# Minibinder variants against a Campylobacter fetus sugar O-acyltransferase

A tryptophan on a surface loop is the most distinctive residue of this site on the sugar O-acyltransferase from Campylobacter fetus. The starting 63-residue minibinder sets two helices against it and nearby hydrophobic residues, and pairs its second strand with a target strand. Every structure here is computed, and every binding outcome is inferred from those structures rather than measured.

Target sequence: MEKFISYLLIKFSNHICIRYRRWIAMHYPNKDVRLHFWKISRVQIGDNSEAAMGMHVIDDSDNEKCQLIIGKNVSIAAGATFVCCSEPSFSVNLKEISYVKENLIKKSTITIGDDTWIGANTTILPGVKIGKFCIIGAGSIVTKDVDDFSIAVGVPAKVIRKLKLTSSNKMYNYE

Starting binder: DEDTYVVDLKTEEDEERLKRILAEILGIGPEDEAYEHFDRVNRSIVKLAKEGGVRVIVEPVEN

Each variant is made from the current lead and compared with it, beginning with the starting binder. Substitutions are always in the binder.

## Variant 1: H37→D

On this prediction, H37→D would make binding no different. Histidine in the second helix rests against target W117, and aspartate does too, so the contact apparently does not require a ring. The lead keeps H37.

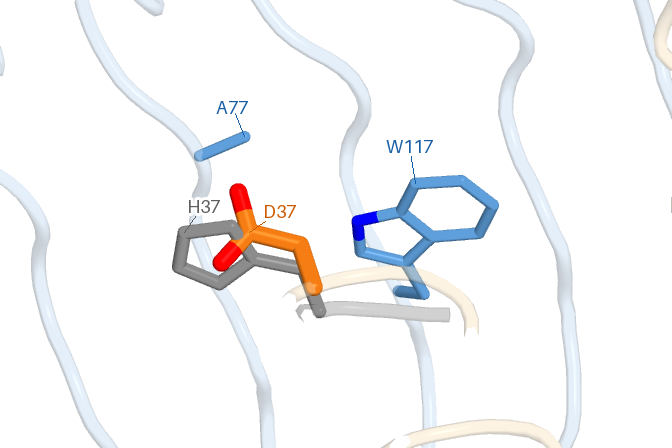
H37→D beside target A77 and W117, with the old side chain gray, the new one orange and target residues blue. Each close-up shows one of several predicted models, with close polar atoms joined by dashes; only those that persist from model to model count as bonds in the text.

## Variant 2: T4→Y

With T4→Y, the binder's predicted affinity slips. This loop threonine has no consistent target contact, yet the tyrosine variant cannot be placed reliably on the target. The contacts do not explain the loss, and T4 stays.

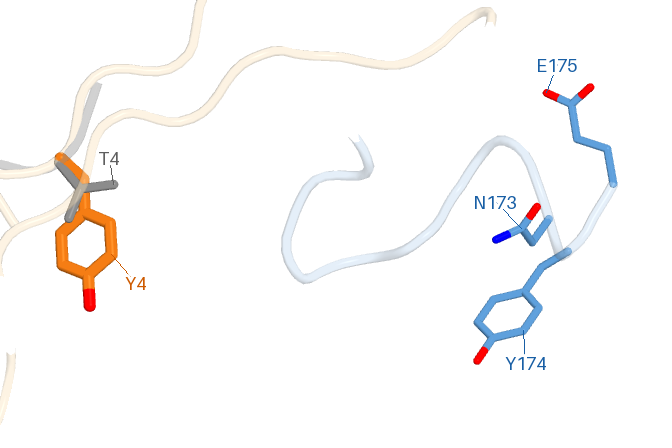
T4→Y with target N173, Y174 and E175.

## Variant 3: Y5→N and I28→T

The variant carrying Y5→N and I28→T is predicted to bind less avidly than the current lead. Y5, in the first strand, only grazes target R161, while loop residue I28 lies against target W117. The variant has no dependable bound model. Smaller, polar side chains might cover the tryptophan less well or loosen the binder's fold, but the two effects cannot be separated. Neither substitution is kept.

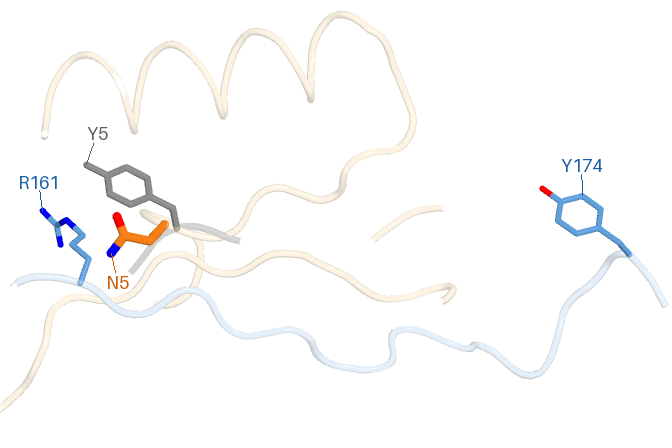
Y5→N with target R161 and Y174.

## Variant 4: E2→N and E59→L

Given E2→N and E59→L, the variant is expected to roughly equal the current lead in binding. Loop position 2 brushes target R161 either way. In the second strand, L59 retains the backbone hydrogen bond to target K162, which needs no particular side chain, and adds packing against K164. Nearby binder residues also pick up target T166 and S167, without evident benefit. The lead is unchanged.

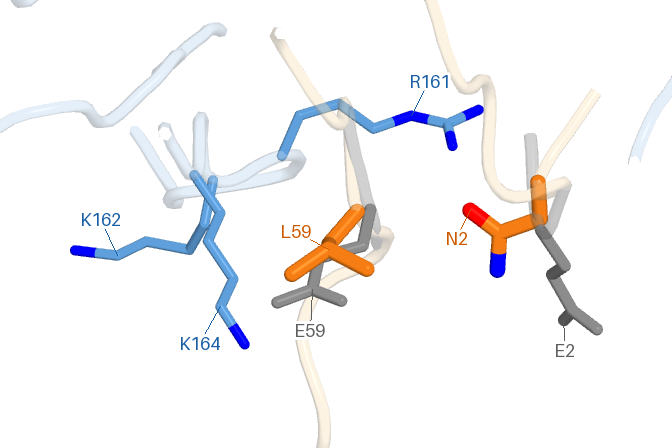
E59→L and E2→N with target R161, K162 and K164.

## Variant 5: V54→Q

V54→Q versus the current lead: stronger predicted binding. Valine, in the loop before the second strand, scarcely reaches target T166 and S168. Glutamine lies against target L165 and T166 and hydrogen-bonds to the L165 backbone. Binder R55 also gains contacts with target S168, and binder I57 with T166. The longer side chain plausibly helps seat this end of the strand pairing. This variant becomes the lead.

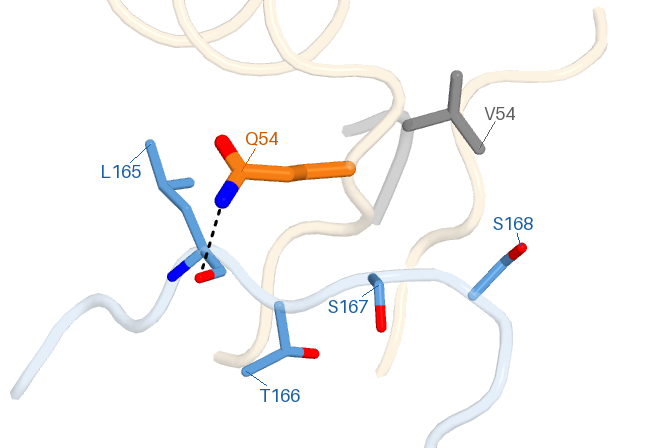
V54→Q with target L165, T166, S167 and S168.

## Variant 6: D3→P and G53→N

For this binder, D3→P with G53→N is predicted to help binding. Both sit in loops. Proline gives up the salt bridge from D3 to target R161, but binder E2 forms one instead. Where G53 only skimmed target S167 and S168, N53 makes a backbone-to-backbone hydrogen bond with S168, which may extend the strand pairing. Neither substitution is tested alone, and both enter the lead.

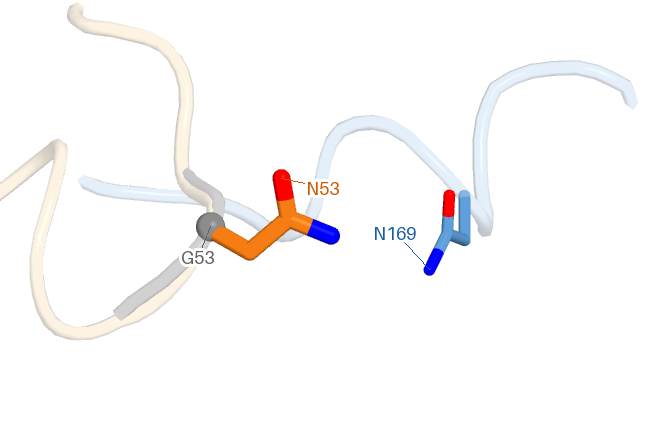
G53→N near target N169.

## Variant 7: R55→W and E59→L

On this prediction, R55→W with E59→L would make binding far weaker. In the lead, these second-strand residues form backbone hydrogen bonds with target T166 and K162, respectively. R55 also touches target S168, and E59 forms a salt bridge with target K164. The variant yields no trustworthy bound arrangement.

E59→L was tolerated in variant 4, which casts suspicion on the bulky tryptophan. The background has changed since then, however, and losing the salt bridge could matter too. Both are dropped.

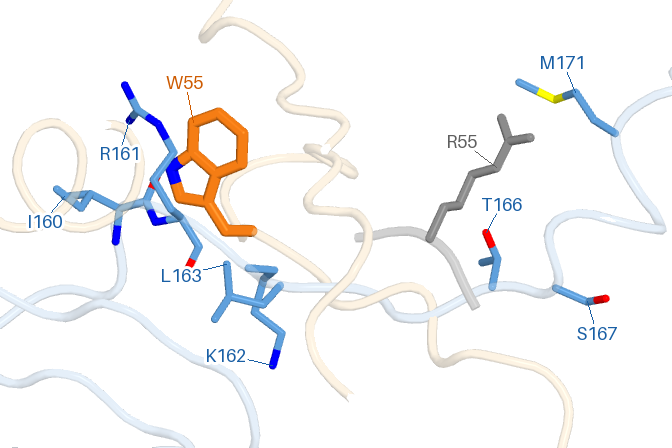
R55→W, laid onto the earlier design's pose, with target residues including T166, S167 and M171.

## Variant 8: E2→G and I45→L

With E2→G and I45→L, modelled affinity is preserved. Glycine loses the loop's salt bridge to target R161. In the second helix, leucine keeps target F133 and trades L163 for F149, while binder S44 loses its packing against target D115. The salt bridge appears dispensable here, and the lead stays as it is.

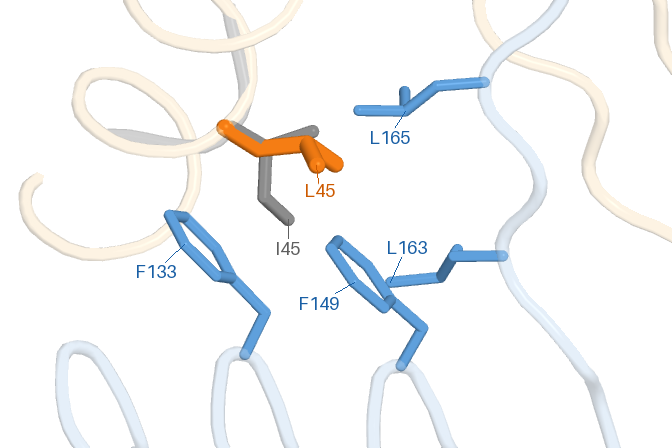
I45→L with target F133, F149, L163 and L165.

## Variant 9: I45→L

The variant with I45→L alone is predicted to bind about as well as the current lead. Leucine again holds target F133 and swaps L163 for F149, and the helix loses contacts with target S75 and D115. This hydrophobic patch seems to accept either branching pattern. The substitution is not carried forward from this variant.

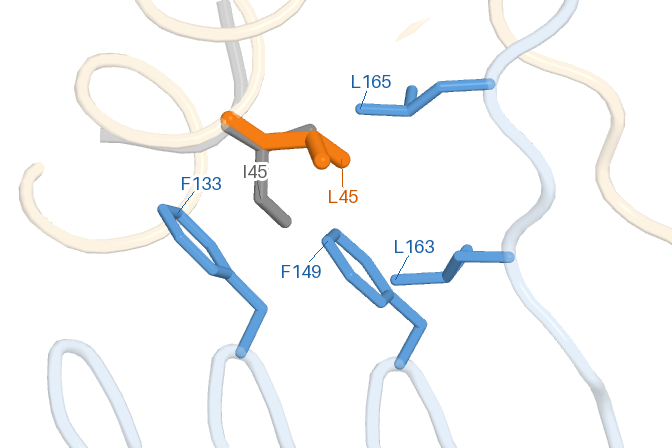
I45→L among target F133, F149, L163 and L165.

## Variant 10: V61→E

Given V61→E, the variant is expected to match the current lead in binding. This residue in the terminal loop keeps its packing against target V159 and I160 and its backbone hydrogen bond to I160, but loses R161. Glutamate forms no salt bridge despite that nearby arginine. V61 stays.

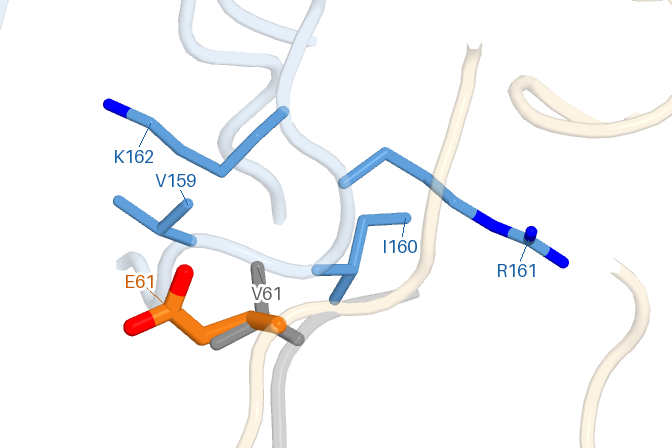
V61→E with target V159, I160, R161 and K162.

## Variant 11: V41→F

V41→F versus the current lead: far stronger predicted binding. From the second helix, valine reaches target W117 and I135. Phenylalanine keeps both and extends to F133, C134 and L163, while binder I45 shifts from target L163 to F149 and L165.

The likely reason is that the ring fills hydrophobic space that valine leaves open, burying more nonpolar surface between the target's aromatic residues and its strands. As a single substitution, it earns the credit and joins the lead.

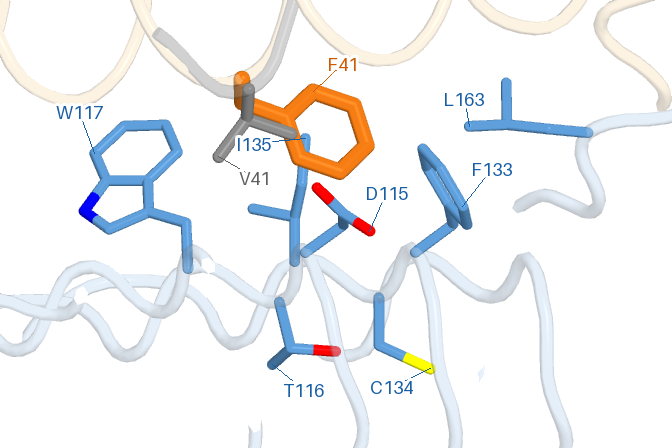
V41→F with target residues including W117, F133, C134, I135 and L163.

## Variant 12: L22→I and S44→Y

For this binder, L22→I with S44→Y is predicted to hinder binding. Position 22, in the first helix, makes only glancing contact either way. In the second helix, tyrosine replaces serine's hydrogen bond to target D115 with one to N48 and presses against N73, D115 and F133. More contact need not mean a better fit: the ring may crowd this polar rim, or β-branched isoleucine may unsettle the first helix. Neither is kept.

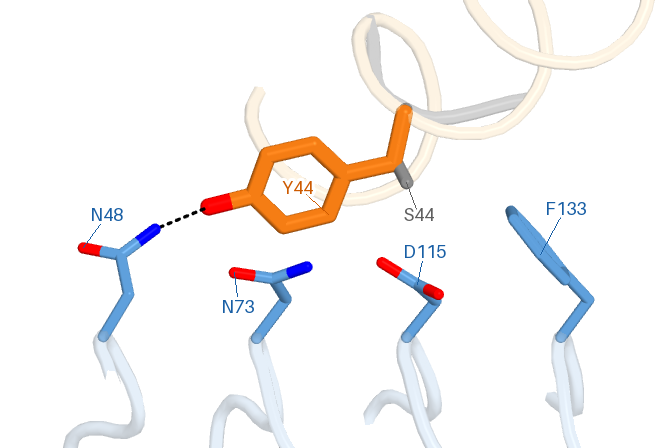
S44→Y with target N48, N73, D115 and F133.

## Variant 13: I28→V and Q54→R

On this prediction, I28→V with Q54→R would leave binding about the same. The shorter valine hardly reaches target W117. Arginine loses the hydrogen bond to the target L165 backbone but still lies along L165 and T166, suggesting that reach matters more at position 54 than that particular bond. The lead retains I28 and Q54.

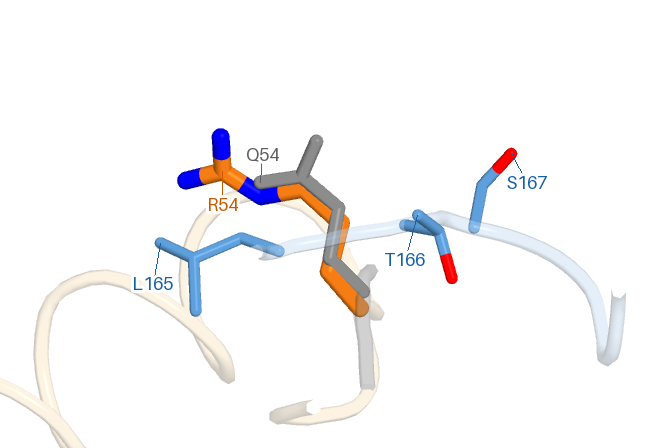
Q54→R with target L165, T166 and S167.

## Variant 14: F38→V and I45→L

When F38→V and I45→L are made together, computed affinity climbs. Both are in the second helix. V38 still meets target W117, and L45 keeps target F133 while losing F149 and L165. Binder S44 exchanges its hydrogen bond to target D115 for packing against F133.

The contacts, mostly losses, do not explain the gain. I45→L made little difference earlier, but that was before F41 was present, so F38→V cannot take sole credit. Both pass into the lead.

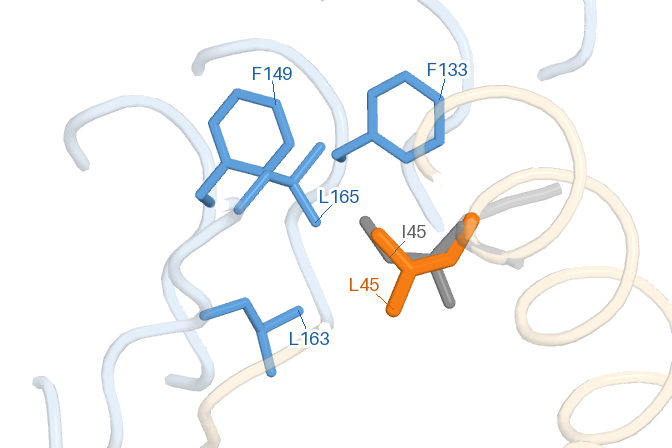
I45→L near target F133, F149, L163 and L165.

## Variant 15: H37→Q and V61→E

The variant with H37→Q and V61→E is predicted to bind about as avidly as the current lead. Glutamine stays against target W117 but loses histidine's hydrogen bond to S75. E61 again gives up target R161 while keeping V159 and I160. Neither lost contact looks essential, and the lead is unchanged.

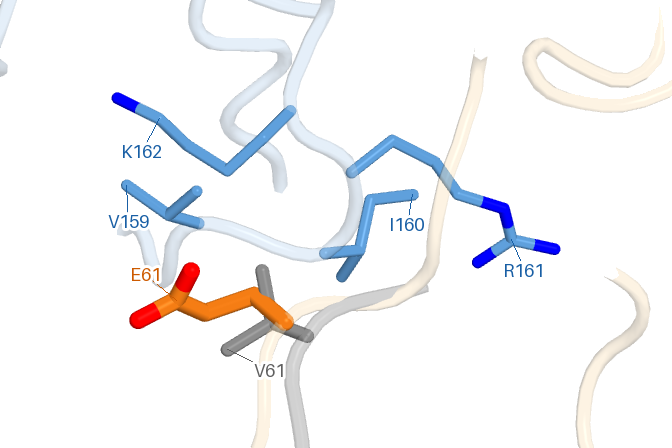
V61→E beside target V159, I160, R161 and K162.

## Variant 16: R55→I

Given R55→I, the variant is expected to equal the current lead in binding. Isoleucine, well suited to a strand, preserves the backbone hydrogen bond to target T166 and the contact with S168, and adds packing against T166 and M171. Positive charge therefore seems unnecessary here, but the extra packing brings no clear gain. R55 stays.

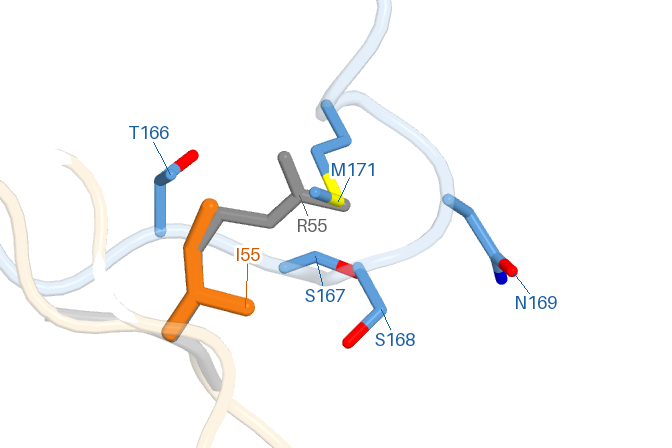
R55→I with target T166, S167, S168, N169 and M171.

## The final design

Variant 14 is the best overall and is predicted to bind far better than the start. It carries D3→P, F38→V, V41→F, I45→L, G53→N and V54→Q.

Final binder: DEPTYVVDLKTEEDEERLKRILAEILGIGPEDEAYEHVDRFNRSLVKLAKEGNQRVIVEPVEN

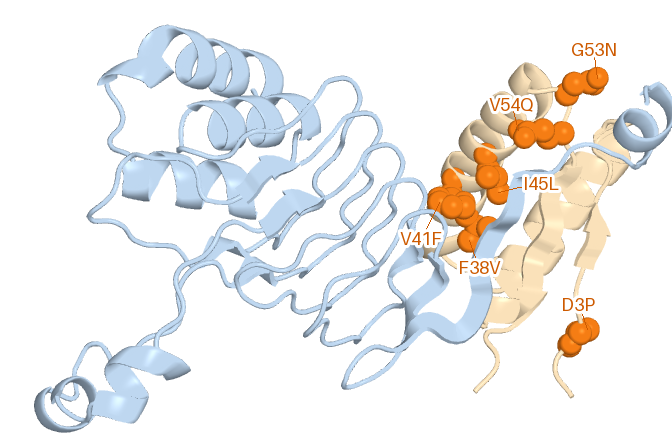
The final complex, with the target pale blue, the binder pale orange and side chains that differ from the start as orange spheres.

## What this target wants from a binder

Above all, the predictions favor filling the hydrophobic surface formed by target W117, F133, C134, I135 and L163, where phenylalanine at binder position 41 does much better than valine. Aliphatic side chains surround it: binder L26, I28 and V38 meet target W117, while binder L45 and L48 meet F133. At the polar edge, binder R40 pairs with target E50, though no variant tests it.

The models also favor backbone pairing from binder positions 55, 57, 59 and 61 to target T166, K164, K162 and I160, with binder V56 and V58 supplying nonpolar packing. A long polar side chain at position 54 suits the end of this pairing. Positions 37, 55 and 61 tolerate some changes in charge.

The predictions argue against tyrosine at position 4 and against three pairs whose members may share the blame: Y5→N with I28→T, L22→I with S44→Y, and especially R55→W with E59→L. Added aromatic bulk is favored where there appears to be hydrophobic room for it, as at position 41.